# Reading a minibinder's interface with an SCP domain, side chain by side chain

The target was an SCP domain-containing protein from Euechinoidea.

Target sequence: MANLDDFQQAILDAHNKLRSERGVPALAWATDIATTASNWAQNISEKGFLQNSDNQVLGENILMTTEDLDGDHVVLKWLQEENNYDYDNQKWQKGTSRFTQMIWKASTEFGVAKVPLRNKDGFVIVANYRPRGNGNRPGEYQKNVPSRSDDTV

Starting minibinder sequence: SYELVDYDALVLLETIVVEIKGDEKTIASLKQAKDGKKYLVVNNFYKDEKIMEYTMLVEGDEPTKEEIELALEKGEDYFDENKEFFGIPQ

This is the structural model for those sequences.
């Protein structure tokens, strides 16, 4: 269905609040991306273990959690990874990927699904982004991950 | 047109790394899809239960040492983010 549910709307809005604060353009909802995210979330729900899709076209953030988190809380959880990000040496860095994908300037479209786990208490959340972020070629992080305090960018 | 990897259909070619740290085990493997593409697959187990699988496309005919090291590091990052859900001590 083309309409966002409350979770989808909240997580999109929280992304775009963060992106606005960092001076990067808002993400647009894309139903095909959300369908892709839902299919993958259902796969994880059935298997019961964490698995990336290794999608060559879409960026991907995944969270497995016991809590039925609201969408804004998911963004806050991923935003904690900014504490690990060294702005003086911008590149792929362990423990930062969820944060850097959320604010990746070149990513323009978004879709997400939250699916209850089949055989365990909890949920899996799959968020996909187009074009994919977190490319680690020279200069990509500098271009796509602005400083939190830089209002001039 | 997003072609997703059918991970259940990948064929094991080689086990590259086995690492055991207490109750955690990490296995890095080379696998091949029907179309000939090869993937590094990193699996993490806790007390012999599979809890994570991280898959990364191999760019050439054989994985480089750098690709293997990257897959292991990204797998660890992926695993560490979700340890709380699986009840694994930090």
């Amino acid at each position: 269905m083309a309409n966002l549910d409350d979770f989808q709307q909240a997580i999109l809005d929280a992304h775009n609040k963060l992106r606005s604060e960092r001076g990067v353009p808002a993400l647009a909802w894309a139903t095909d991306i959300a369908t892709t995210a839902s299919n993958w979330a259902q796969n994880i729900s059935e298997k019961g273990f964490l698995q990336n899709s290794d999608n060559q076209v879409l960026g991907e953030n995944i969270l497995m959690t016991t809590e039925d988190l609201d969408g804004d809380h998911v963004v806050l959880k991923w935003l904690q990874e900014e504490n690990n990000y060294d702005y003086d040496n911008q590149k792929w860095q362990k423990g930062t990927s969820r944060f850097t994908q959320m604010i990746w300037k070149a990513s323009t479209e978004f879709g997400v699904a939250k699916v209850p786990l089949r055989n365990k208490d909890g949920f899996v959340i799959v968020a996909n982004y187009r074009p994919r972020g977190n490319g680690n070629r020279p200069g990509e992080y500098q271009k796509n991950v602005p400083s939190r305090s830089d209002d001039t960018v | 047109s997003y072609e997703l990897v059918d991970y259940d259909a990948l064929v094991l070619l080689e086990t590259i790394v086995v690492e055991i740290k207490g109750d955690e085990k990490t296995i890095a493997s080379l696998k091949q899809a029907k179309d000939g593409k090869k993937y590094l697959v990193v699996n993490n187990f806790y007390k012999d239960e599979k809890i994570m699988e991280y898959t990364m496309l191999v760019e050439g005919d054989e994985p480089t040492k750098e690709e293997i090291e990257l897959a292991l590091e990204k797998g660890e990052d992926y695993f560490d983010e979700n340890k709380e859900f699986f009840g694994i001590p930090q």

All structures and binding changes described here were predicted computationally, and none was confirmed by measurement.

## The N-terminal loop and the pairing strand

The first candidate carried Y7->F, and the predicted consequence was stronger binding. In the binder's N-terminal loop, Y7 had rested against target W40, Q51 and S53 and hydrogen-bonded to the backbone of target N52, S53 and D54. Phenylalanine, which lacks the hydroxyl, kept the packing and gave up the bonds. Those bonds may not have repaid the cost of taking the hydroxyl out of water. This candidate became the template, the design on which further mutations were made.

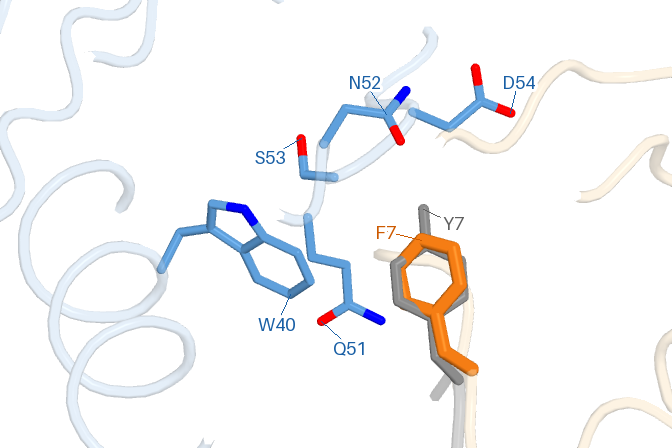
Y7->F beside target W40, Q51, N52, S53 and D54, with the old side chain in gray, the new one in orange and target residues in blue. Throughout, dashed lines are the polar contacts of just the one model drawn; some don't hold up in repeat predictions, and the text doesn't count them.

With T55->N on the binder, predicted binding went up against the template. Position 55 lies on the binder's fourth strand, which pairs with a target loop. Threonine had touched target D54 and made a backbone hydrogen bond to target N52. Asparagine lost the D54 contact, kept that bond and added side-chain bonds to both the backbone and side chain of N52. Nearby, binder E53 gained a backbone bond to the same residue. The longer amide probably reached partners that threonine could not, and the mutation was carried forward.

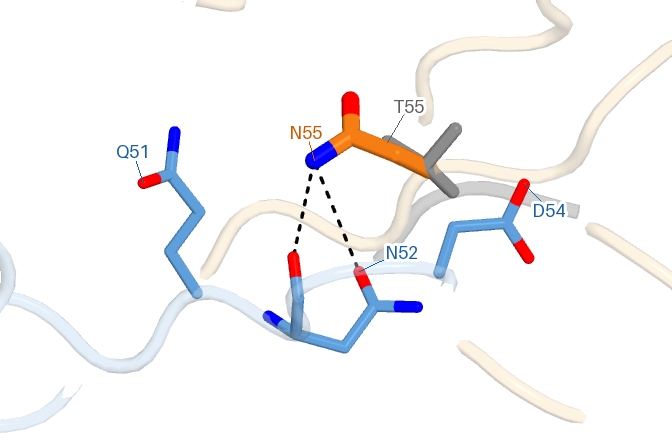
T55->N with target Q51, N52 and D54.

## The helix near target R98

In models of the complex, the E81->L variant bound about as favorably as the template. On the binder's helix, E81 had formed a salt bridge with target R98 but also sat near the like charge of the target's own E81. Leucine touched both residues with neither attraction nor repulsion between charges, so loss and relief may have canceled. The template kept its glutamate.

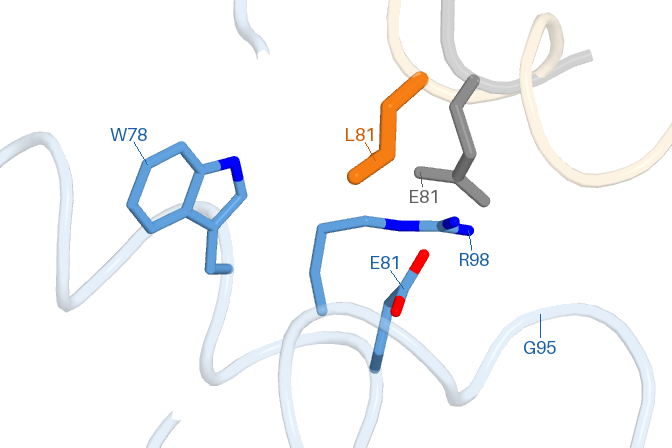
Binder E81->L with target W78, E81, G95 and R98.

The Y78->R mutant was expected to bind much as the template did. Binder Y78, on the same helix, had lain against target L50 and N52. Arginine lost that packing and brought a positive charge close to target R98. Both changes look unfavorable, so the contacts did not explain the tie. Tyrosine stayed.

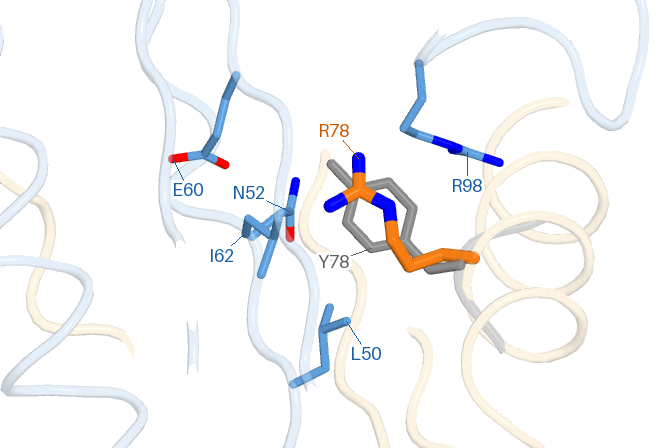
Y78->R with target L50, N52, E60, I62 and R98.

## Along the pairing strand

M52->A was modeled next, and it appeared to enhance binding. The binder's methionine had leaned on target L50, whereas alanine only grazed target F49 and L50. Elsewhere, binder N82 gained contact with target M64 and binder F86 with target K120, while binder E53 lost its backbone bond to target N52. Removing a long, flexible side chain may have let the helix settle against the target. Alanine joined F7 and N55 in the template.

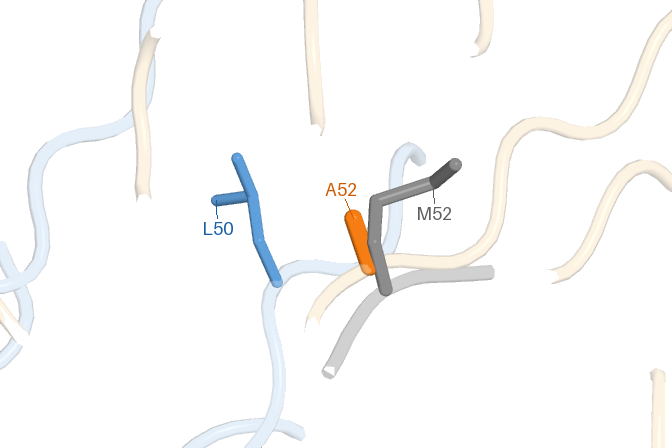
M52->A beside target L50.

The computed consequence of L57->V was preserved binding. The shorter valine lost leucine's contact with target Q56 but kept the backbone hydrogen bond to target D54, suggesting that the side-chain contact contributed little. The template was unchanged.

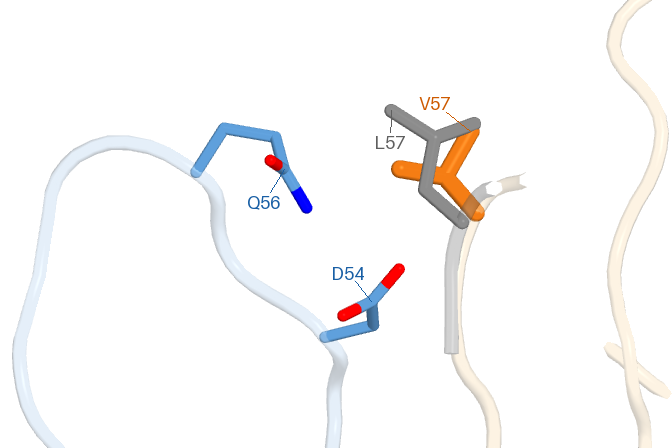
L57->V with target D54 and Q56.

With Y54->F on the binder, predicted binding was flat. Either ring lay against target N52, and the tyrosine hydroxyl had no hydrogen bond to the target to lose. Binder E53 regained its backbone bond to N52 without evident benefit, and the mutation was not kept.

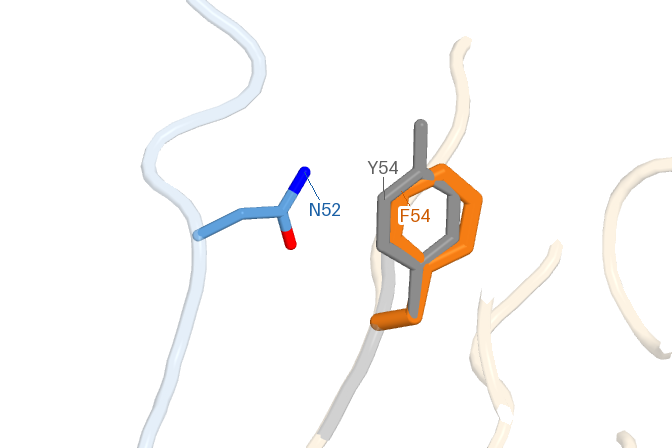
Y54->F beside target N52.

In the modeled complex, the E53->Q variant bound as favorably as the template. Like glutamate, glutamine touched target F49 and Q51, hydrogen-bonded to Q51 and paired backbone to backbone with target L50. None of this requires a negative charge, which probably explains why the neutral amide served equally well. The template retained E53.

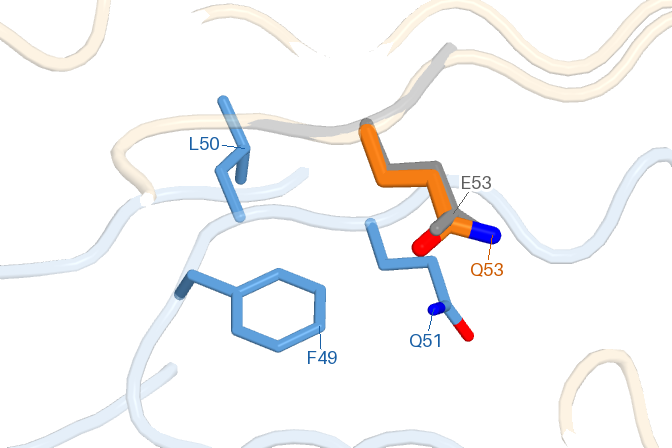
E53->Q with target F49, L50 and Q51.

## Around the target's L50–D54 loop

The Y78->N mutant was predicted to bind about as avidly as the template. Asparagine still reached target L50 from the helix but no longer touched target N52, and binder E81 lost its salt bridge to target R98. Together with the arginine candidate, this suggested that the ring at position 78 was dispensable, although neither replacement earned a place.

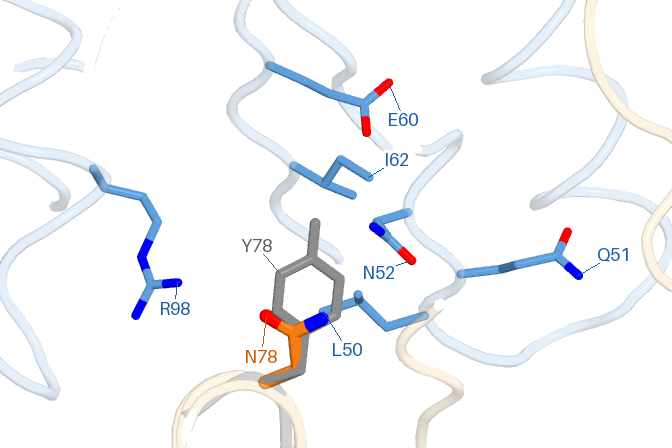
Y78->N with target L50, Q51, N52, E60, I62 and R98.

When F7->L was modeled, it appeared to impair binding. Phenylalanine in the template touched target W40 and S53, while leucine touched W40 and Q51. The binder's strand also suffered: its N55 lost the hydrogen bond to the backbone of target N52, and its L57 lost the bond to target D54. A flat ring may support this target loop in a shape that suits the strand, in a way that branched leucine cannot. F7 remained.

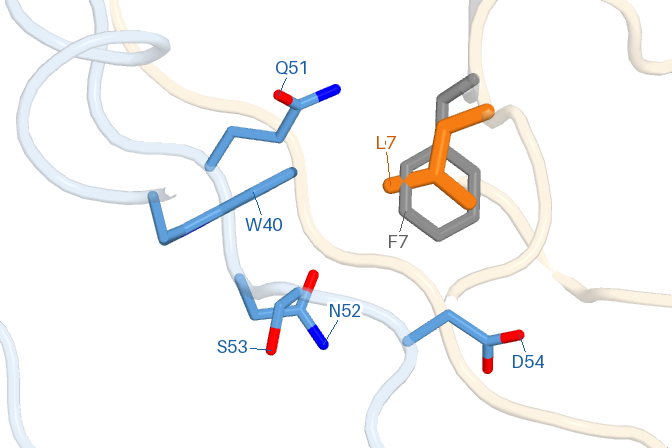
F7->L with target W40, Q51, N52, S53 and D54.

## Near target M64 and K120

For N82->A, the predicted result was unchanged binding. On the binder's helix, asparagine had contacted target L50 and M64, and alanine reached only L50. Salt bridges from binder E49 to target K120 and from binder E76 to target K94 also disappeared. These contacts apparently carried little net weight, and the template stayed as it was.

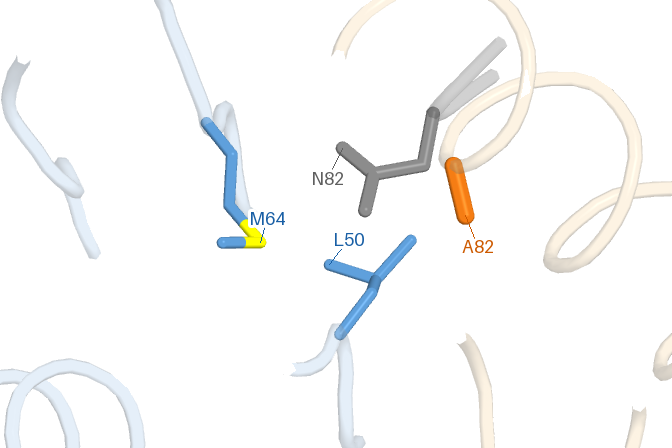
N82->A with target L50 and M64.

Placing E49->Q on the binder left computed binding level with the template. The strand's glutamate had formed a salt bridge with target K120, which glutamine merely brushed. Water competes well for surface charges, so this pair may have been worth little. The mutation was set aside.

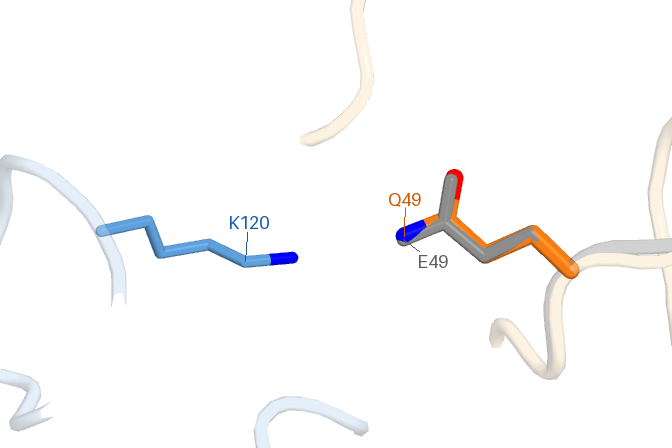
E49->Q beside target K120.

## The flanks of the interface

In the predicted complex, the Y2->W variant bound about as well as the template. Near the binder's N terminus, tyrosine had touched target V57 and L58 and hydrogen-bonded to target R130. Tryptophan lost that bond and lay against target T36, N55 and L58 instead. It seemed an even trade, and Y2 was retained.

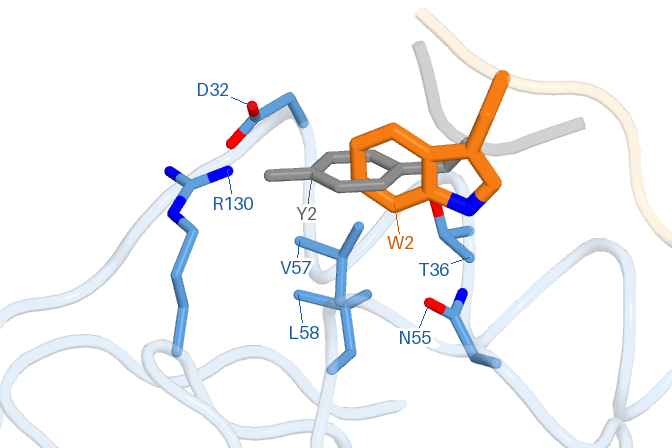
Y2->W with target D32, T36, N55, V57, L58 and R130.

The binder's E81->W mutant was expected to bind less avidly than the template. Tryptophan spread across target L63, K77, W78, E81 and R98, but the salt bridge to R98 was gone, as was the one from binder E84 to target K77. Leucine had given up the R98 bridge without penalty, albeit in an earlier template, so the likelier problem was a bulky ring intruding among charged side chains. Glutamate stayed.

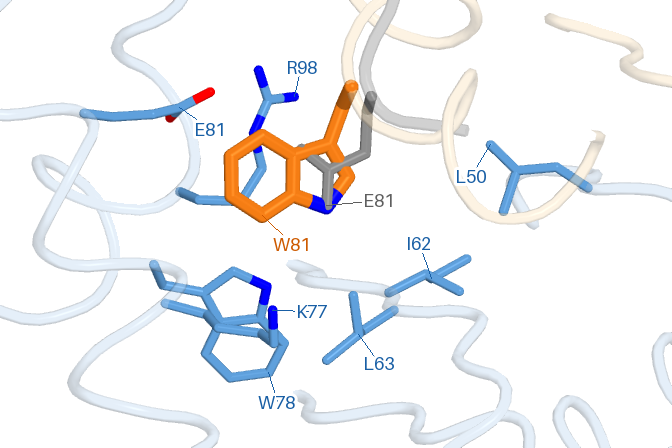
Binder E81->W with target L63, K77, W78, E81 and R98 among its neighbors.

Modeling K50->W appeared to leave binding unaffected. Both lysine and tryptophan at this strand position rested on target F49. The larger ring found no new partner, and lysine's hydrocarbon stem may already have supplied the useful contact. The template kept K50.

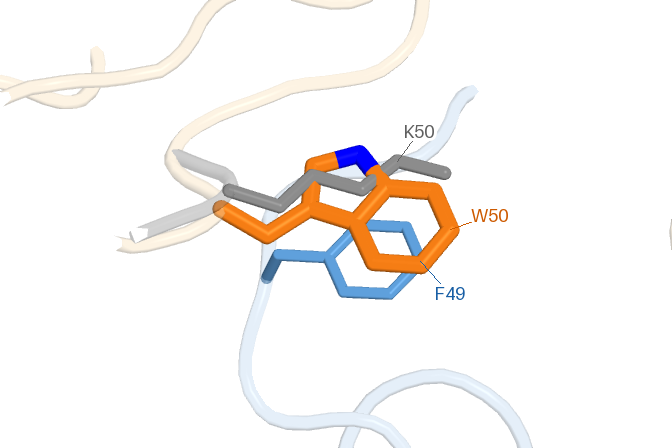
K50->W beside target F49.

## The whole interface

The best design combined Y7->F/M52->A/T55->N. It was predicted to bind far better than the starting design, and its interface was modeled with confidence.

Final sequence: SYELVDFDALVLLETIVVEIKGDEKTIASLKQAKDGKKYLVVNNFYKDEKIAEYNMLVEGDEPTKEEIELALEKGEDYFDENKEFFGIPQ

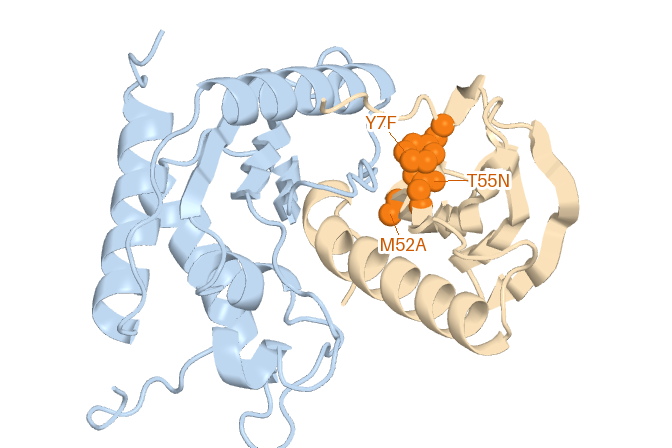
The final complex, with the target in pale blue, the binder in pale orange and the side chains that differ from the start as orange spheres.

The predictions favored a binder that gripped the target's L50–D54 loop, using backbone hydrogen bonds from binder positions 51, 53, 55 and 57. Around that pairing, they preferred an aromatic ring without a hydroxyl at position 7 against target W40, a small side chain at 52 beside target L50, and an asparagine at 55 to hydrogen-bond with target N52.

The binder's helix presented acidic side chains to target K77, K94 and R98, and set F85 against the patch around target M64, though most of those binder positions were never varied. Binder positions 2, 49, 50, 53, 54, 57, 78 and 82 tolerated the replacements tried without predicted gain. The changes to avoid, according to the predictions, were swapping the ring at position 7 for leucine and placing a bulky tryptophan at 81, even though it touched more of the target.